# Mutating a minibinder against a Geomicrobium EpsF homolog

The target was a probable glucosyltransferase, an EpsF homolog from Geomicrobium.

Target sequence: MILVVLGTQELPFTRLLEQVNNLKEKGVIEEEIIVQNGHTPADQFAHLNATPFFSYDEMSELYDQASVIISHGGTGSLITGIKKNKPVIAVARLSQHGEHNDDHQTEIVAQFKETEHIIASDSLEEDIKRAFAGFKPAPYESGQTQIITMIRNYINNI

Starting binder: FFDPFEGVRLSDLTKEERRIFVSLLRTIANVWDDPNAVPEDLTREEVEEDFRAMRPYFWALFRENGQSKKKRRELMIDAEGLVDWIAELIDERN

Computed backbone of the complex, before any changes:
Amino acid sequence: MILVVLGTQELPFTRLLEQVNNLKEKGVIEEEIIVQNGHTPADQFAHLNATPFFSYDEMSELYDQASVIISHGGTGSLITGIKKNKPVIAVARLSQHGEHNDDHQTEIVAQFKETEHIIASDSLEEDIKRAFAGFKPAPYESGQTQIITMIRNYINNI
Amino acid sequence: FFDPFEGVRLSDLTKEERRIFVSLLRTIANVWDDPNAVPEDLTREEVEEDFRAMRPYFWALFRENGQSKKKRRELMIDAEGLVDWIAELIDERN
């Protein structure tokens, strides 16, 4: 199963859904596709099974089931897939397409590409093939628990 | 050049900046323990703006906890991931 994650931003990311739907229609993608589409309308795409929002537990289960994750450039979405050792293809939302107020996602995607944790998308069809051909993300050790410890220590000592 | 935060210390927090920083830190820690602990009046814009403004003090927090420059870069990304997660929880409420 391929999980497509658009995040919860209000601006639409129709460009990504269009690309994924077309690849499914063409038979490039044979896997079942599940989409978390947020605020992006998805009813027009015949080959996508879209739900705007999943619960935290539902999203966690979908990440676990996925063979490949196609995600917008949201840091939270990318880290979740990386921590589960999944092949993540990142497609940054772009201000020029009205998908985001700025181009911050391109900076995030570039950072994770440089450390070899994700595939920064240039050509989605080729990137999907690379992911299924056995892209092996570099190991990622999340520091989120360490951050919480540092936070609690700071708060407790002021 | 590309580390503009290197000169910033936690002792540099003004009284108002400390109030914002501590409020943000408490929110992160509380929501980590319980995703339902997101304050009802907190907006996505507010948590994102507060994090952006407090980024130098997150850098200082990590440095003062003995983290290497390389590890601090990784921790800044992890901190943004926590804030993005909270922002998503806020949006799901709406």

Every structure and outcome here is a prediction, with no measured affinity behind it.

## Contacts across the binder's three helices

Round 1 made Trp85Arg in the binder's third helix, where tryptophan lay against the target's Tyr56. Against the baseline, the best design so far, the variant tied on predicted affinity. Arginine also leaned on Tyr56, suggesting that an aromatic ring was dispensable here. Trp85 stayed.

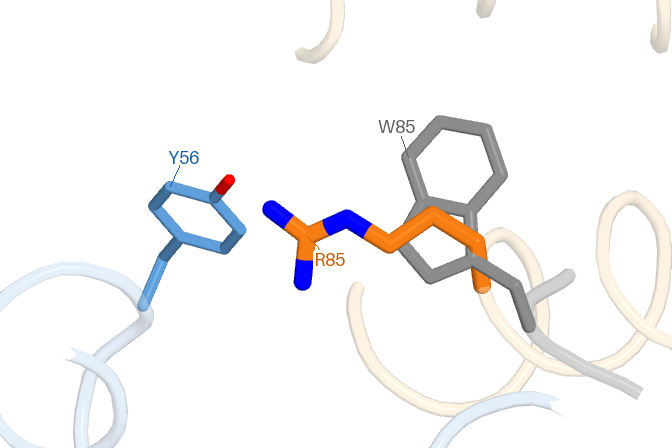
Trp85Arg beside the target's Tyr56, with the old side chain gray, the new one orange and target residues blue. These views use one predicted model apiece and draw its polar contacts as dashes; the description keeps to bonds found in a majority of the models.

Round 2 combined Leu13Met, Leu25Met and Arg44Phe. Leu13 grazed the target's Tyr154, Leu25 sat against Ile151, Tyr154 and Ile155, and Arg44 hydrogen-bonded to Thr8. The variant was predicted to perform on par with the baseline. Both methionines kept the leucines' contacts, as similarly hydrophobic residues might, while Phe44 gave up the hydrogen bond. None was kept.

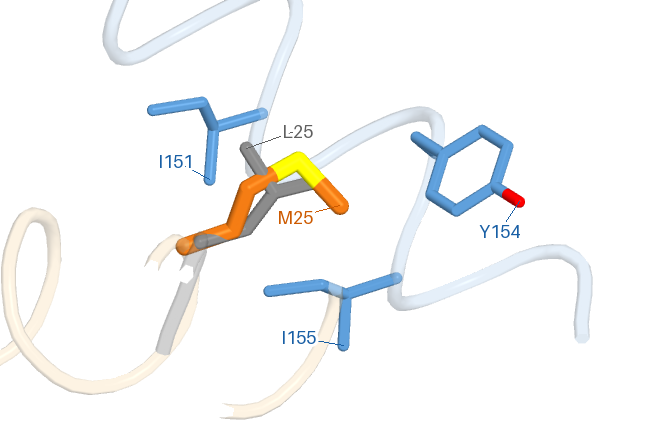
Leu25Met with the target's Ile151, Tyr154 and Ile155.

Round 3 introduced Trp32Phe, Ile77Leu and Leu82Met. Trp32 touched the target's Gln144 and Ile148, Ile77 met Gln111 and Phe112, and Leu82 met Gln144 and Ile147. Computationally, this binder bound favorably compared with the baseline and replaced it. Phe32 kept the same partners, while Leu77 also reached Ile108 and Met82 reached Ile148. Fuller hydrophobic packing may explain the gain, though no mutation could be credited alone.

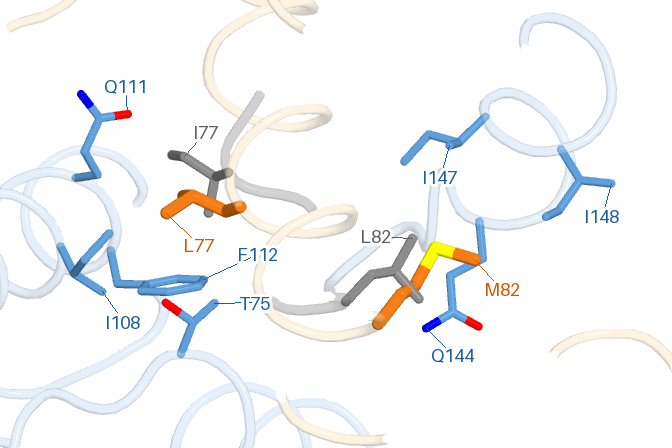
Ile77Leu and Leu82Met near the target's Ile108, Gln111, Phe112, Gln144, Ile147 and Ile148.

## The helical surfaces around the target's Thr75 and Phe112

Round 4 tried Leu77Gly, removing the side chain that rested on the target's Ile108, Gln111 and Phe112. The variant lost to the baseline on predicted affinity. Glycine made no lasting contact, probably leaving this patch uncovered, and it also tends to destabilize helices. Leu77 stayed.

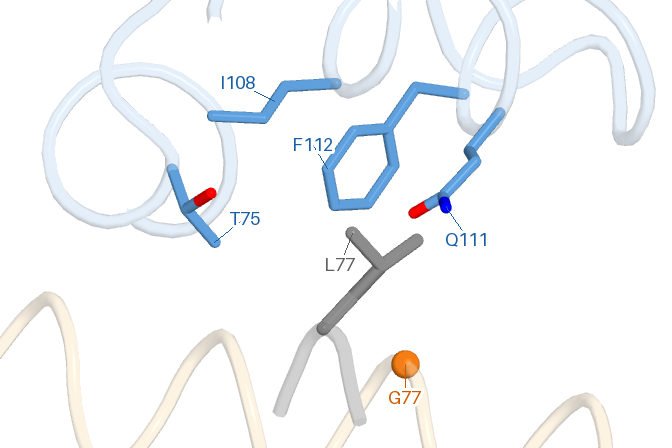
Leu77Gly facing the target's Ile108, Gln111 and Phe112.

Round 5 made Arg18Val, Phe32Tyr and Glu80Ser. Arg18 brushed the target's Tyr154, Phe32 lay on Gln144 and Ile148, and Glu80 touched Thr75 and hydrogen-bonded to His104. The variant was predicted to perform worse than the baseline and was dropped. Val18 made only glancing contacts, Tyr32 added a hydrogen bond to Thr145, and Ser80 bonded to Thr75 instead of His104. Losing the acid beside His104 was one possible cause.

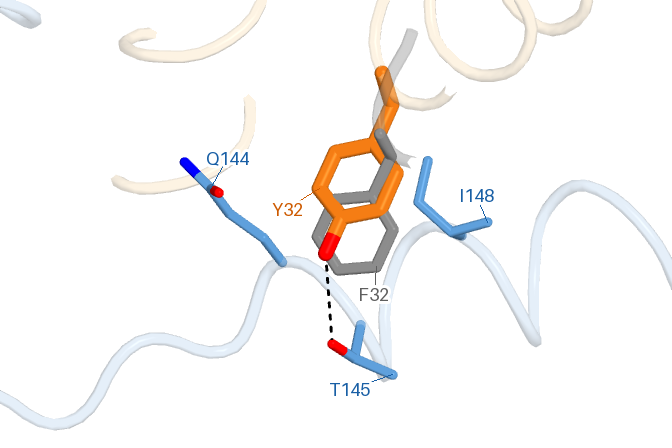
Phe32Tyr with the target's Gln144, Thr145 and Ile148.

Round 6 tested Glu80Arg alone, reversing the charge beside the target's Thr75 and His104. Computationally, this binder bound unfavorably compared with the baseline. Arginine still touched Thr75 but lost the bond to His104, suggesting that the histidine preferred an acidic partner. Glu80 stayed.

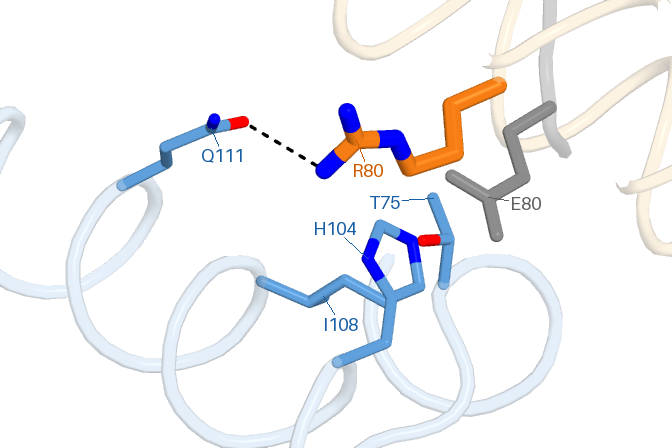
Glu80Arg near the target's Thr75 and His104.

## The target's Tyr140 loop and the following helix

Round 7 paired Phe21Leu with Glu74Gln. Phe21 rested on the target's Tyr154, and Glu74 only skimmed Tyr140. The variant won on predicted affinity by a wide margin and became the baseline. Leu21 still met Tyr154, while Gln74 settled against Tyr140 and hydrogen-bonded to the backbone of Glu141. An amide can donate a hydrogen bond where a charged carboxylate cannot, a plausible benefit, although Leu21 may also have contributed.

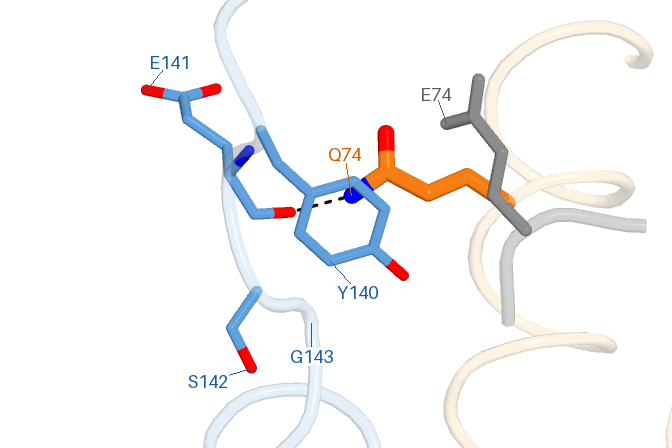
Glu74Gln beside the target's Tyr140, Glu141, Ser142 and Gly143.

Round 8 made Met82Asn, where methionine lay across the target's Gln144, Ile147 and Ile148. The variant was predicted to perform far worse than the baseline. Asparagine hydrogen-bonded to Gln144 but left both isoleucines, and the polar bond apparently could not replace that hydrophobic cover. Met82 stayed.

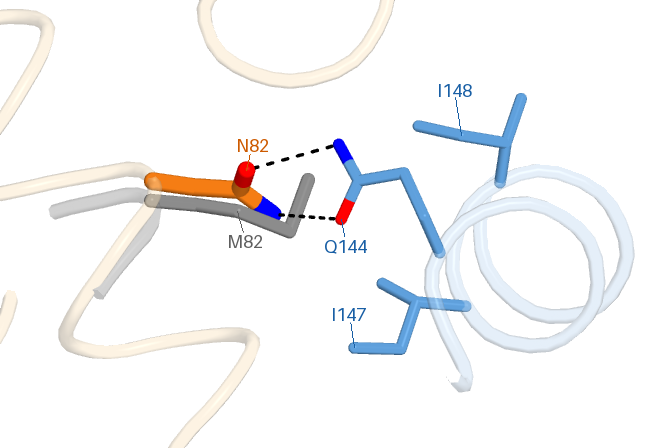
Met82Asn with the target's Gln144, Ile147 and Ile148.

Round 9 combined Asn65Ile, Leu77Ile and Ala79Tyr. Asn65 touched the target's Met150, Leu77 met Gln111 and Phe112, and Ala79 grazed Ile147. Computationally, this binder bound much less favorably than the baseline and was discarded. The new residues kept the same partners, but the binder's Gln74 lost its backbone hydrogen bond and Asp78 slipped off the target's Tyr140. The bulky tyrosine may have shifted the third helix, though its effect was not isolated.

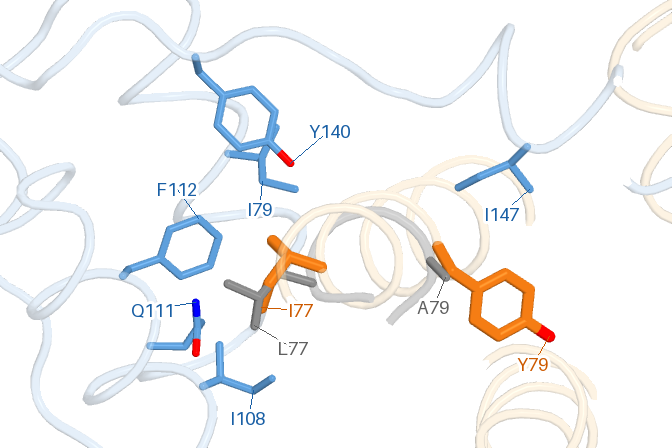
Leu77Ile and Ala79Tyr near the target's Gln111, Phe112, Tyr140 and Ile147.

Round 10 made Arg44Lys and Gln74Met. Arg44 touched the target's Gln9, while Gln74 engaged Tyr140 and the Glu141 backbone. Against the baseline, the variant lost on predicted affinity, and neither mutation was kept. Met74 retained Tyr140 but lacked the backbone bond, Lys44 merely brushed Thr8, and the binder's Asp91 lost its bond to Thr8. Either polar loss could have mattered.

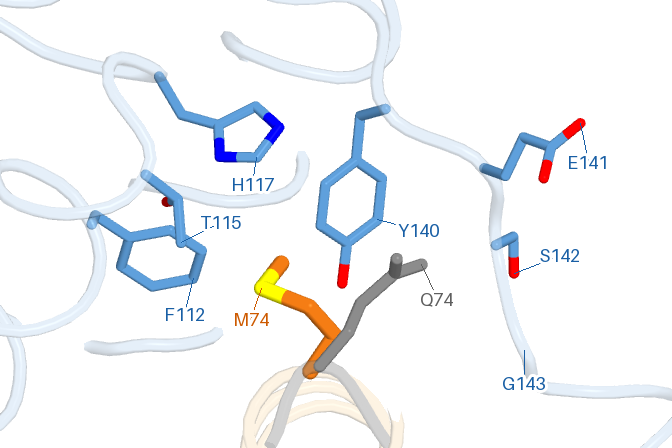
Gln74Met beside the target's Tyr140 and Glu141.

Round 11 introduced Asp33Thr, Leu75Glu and Leu77Arg. Asp33 formed a salt bridge with the target's Arg152, Leu75 covered Gly143 and Ile147, and Leu77 met Gln111 and Phe112. The variant was predicted to perform far worse than the baseline and was dropped. Thr33 reduced the salt bridge to a hydrogen bond, Glu75 kept only Ile147, and Arg77 only Phe112. Placing charges on hydrophobic surfaces probably added to the cost.

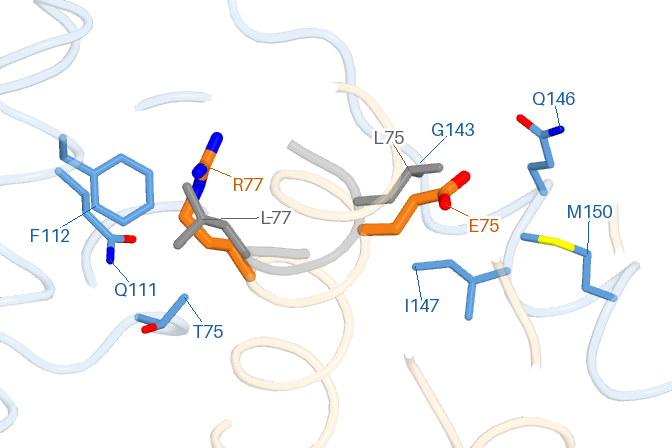
Leu75Glu and Leu77Arg near the target's Gln111, Phe112, Gly143 and Ile147.

Round 12 tested Phe32Tyr alone; in this baseline, phenylalanine only skimmed the target's Gln144 and Ile148. Computationally, the binder bound comparably to the baseline, so Phe32 stayed. Tyrosine lay against Ile148 and hydrogen-bonded to Thr145, perhaps merely replacing a bond to water. This hinted that round 5's loss came from its other mutations.

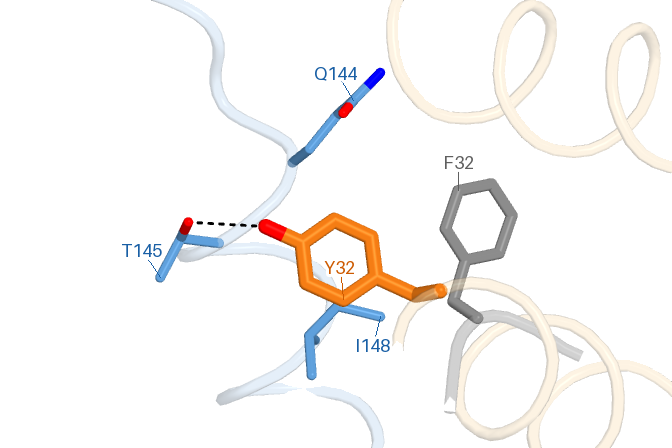
Phe32Tyr alongside the target's Gln144, Thr145 and Ile148.

Round 13 paired Leu25Val with Glu80Ile. Leu25 spanned the target's Ile151, Tyr154 and Ile155, and Glu80 engaged Thr75 and His104. The variant lost heavily to the baseline on predicted affinity and was discarded. The shorter valine no longer reached Tyr154, and Ile80 lost His104. Both losses could have contributed, and both β-branched residues suit helices less well than those they replaced.

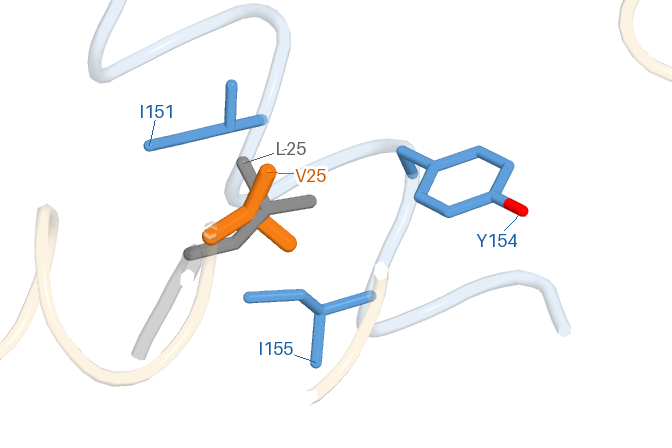
Leu25Val facing the target's Ile151, Tyr154 and Ile155.

Round 14 made Phe1Asp, Phe62Ile and Asn65Val. Phe1 rested on the target's Glu107 and Gln111, Phe62 on Ile147 and Met150, and Asn65 on Met150. The variant was predicted to perform worse than the baseline and was dropped. Asp1 had no stable partner, Ile62 lost Ile147, and Val65 kept Met150. Removing the aromatic rings likely thinned the packing.

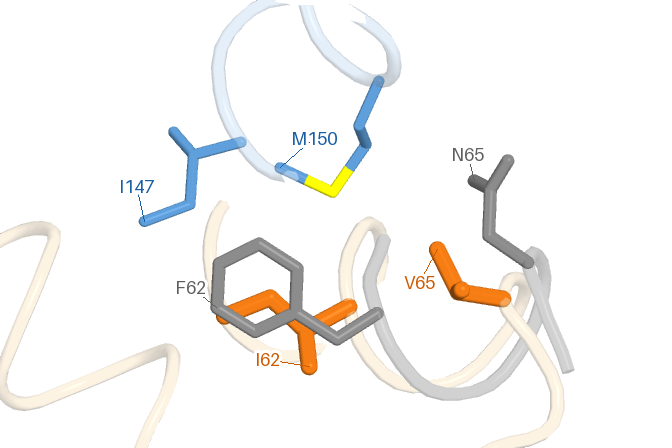
Phe62Ile and Asn65Val with the target's Ile147 and Met150.

## Along the binder's third helix

Round 15 tried Glu88Leu, where glutamate lightly touched the target's Gly7, Thr8 and Ser77. Computationally, this binder bound unfavorably compared with the baseline. Leucine only grazed Thr8, Phe53 and Met59, and the binder's Asp91 lost its bond to Thr8. The leucine seemingly found too little surface to bury. Glu88 stayed.

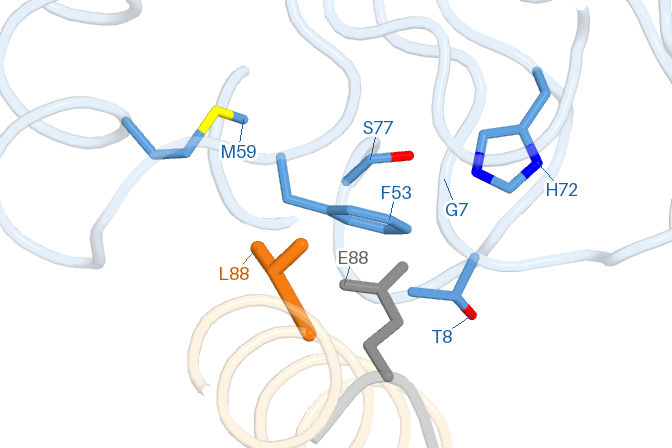
Glu88Leu near the target's Gly7, Thr8, Phe53, Met59 and Ser77.

Round 16 made Met82Ser, again replacing the methionine on the target's Gln144, Ile147 and Ile148. Against the baseline, the variant lost on predicted affinity, so Met82 stayed. Like asparagine, serine bonded to Gln144 and abandoned the isoleucines, reinforcing the case for a hydrophobic residue. The contacts did not explain why serine cost less.

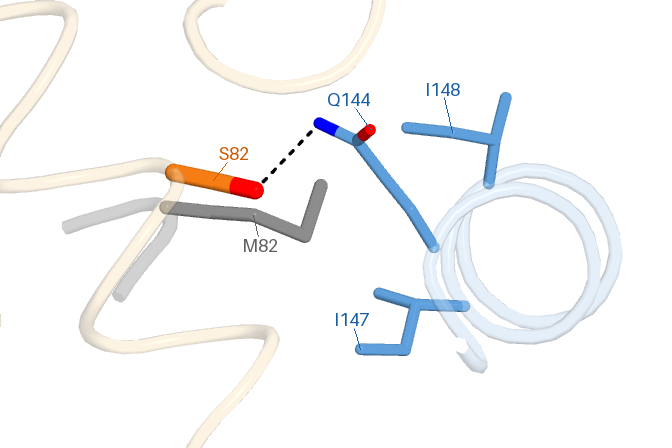
Met82Ser with the target's Gln144, Ile147 and Ile148.

Round 17 made Glu80Asp, shortening the acid that touched the target's Thr75 and hydrogen-bonded to His104. The variant was predicted to perform better than the baseline and replaced it. Aspartate hydrogen-bonded to both residues, and the binder's Arg52 gained a salt bridge with the target's Asp102. The shorter, less flexible side chain probably placed its carboxylate better between threonine and histidine.

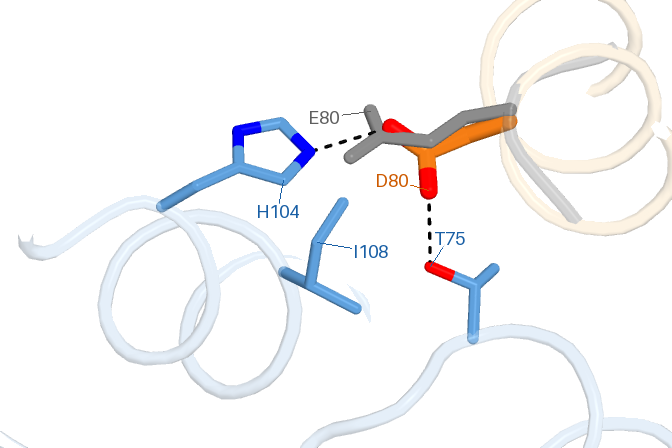
Glu80Asp beside the target's Thr75 and His104.

Round 18 tested Asp80Asn, swapping the acid bonded to the target's Thr75 and His104 for an amide. Computationally, this binder bound far less favorably than the baseline, so Asp80 stayed. Asparagine kept both hydrogen bonds but lost the close packing, and the binder's Gln74 no longer lay against the target's Tyr140. With serine, arginine and isoleucine also in losing variants, the negative charge itself appeared to matter.

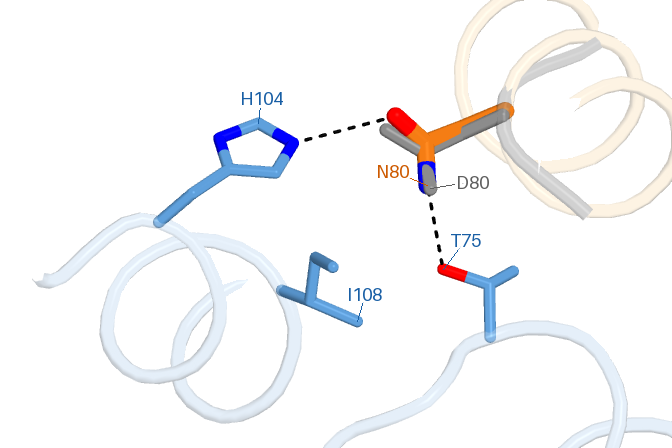
Asp80Asn beside the target's Thr75 and His104.

## The whole interface

The best design came from round 17 and was predicted to bind far better than the start, with a confidently modelled interface. It carried Phe21Leu, Trp32Phe, Glu74Gln, Ile77Leu, Glu80Asp and Leu82Met.

Final binder: FFDPFEGVRLSDLTKEERRILVSLLRTIANVFDDPNAVPEDLTREEVEEDFRAMRPYFWALFRENGQSKKKRRQLMLDADGMVDWIAELIDERN

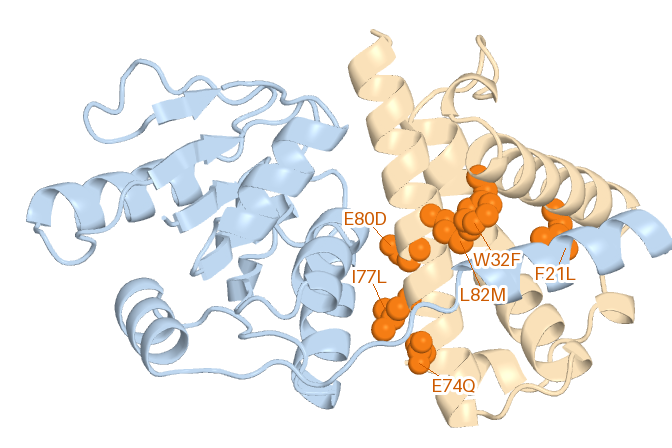
The final complex, with the target pale blue, the binder pale orange and side chains that differ from the start as orange spheres.

The predictions favored hydrophobic cover along the target's helix from Gln144 to Ile155, supplied by the binder's Leu21, Leu25, Phe62, Leu75 and Met82, with Leu77 on the target's neighboring Phe112. Among polar contacts, they favored a short acid at binder position 80, bonded to the target's Thr75 and His104. Less certainly, since neither was changed alone, they favored Gln74 at the target's Glu141 backbone and Asp33 opposite its Arg152. Binder positions 32 and 85 tolerated some variation.

They disfavored small polar residues at binder position 82, glycine at 77, leucine at 88 and a neutral or positive residue at 80. Charges at 75 and 77 were also suspect. An added hydrogen bond was not expected to help when it came at the price of hydrophobic packing.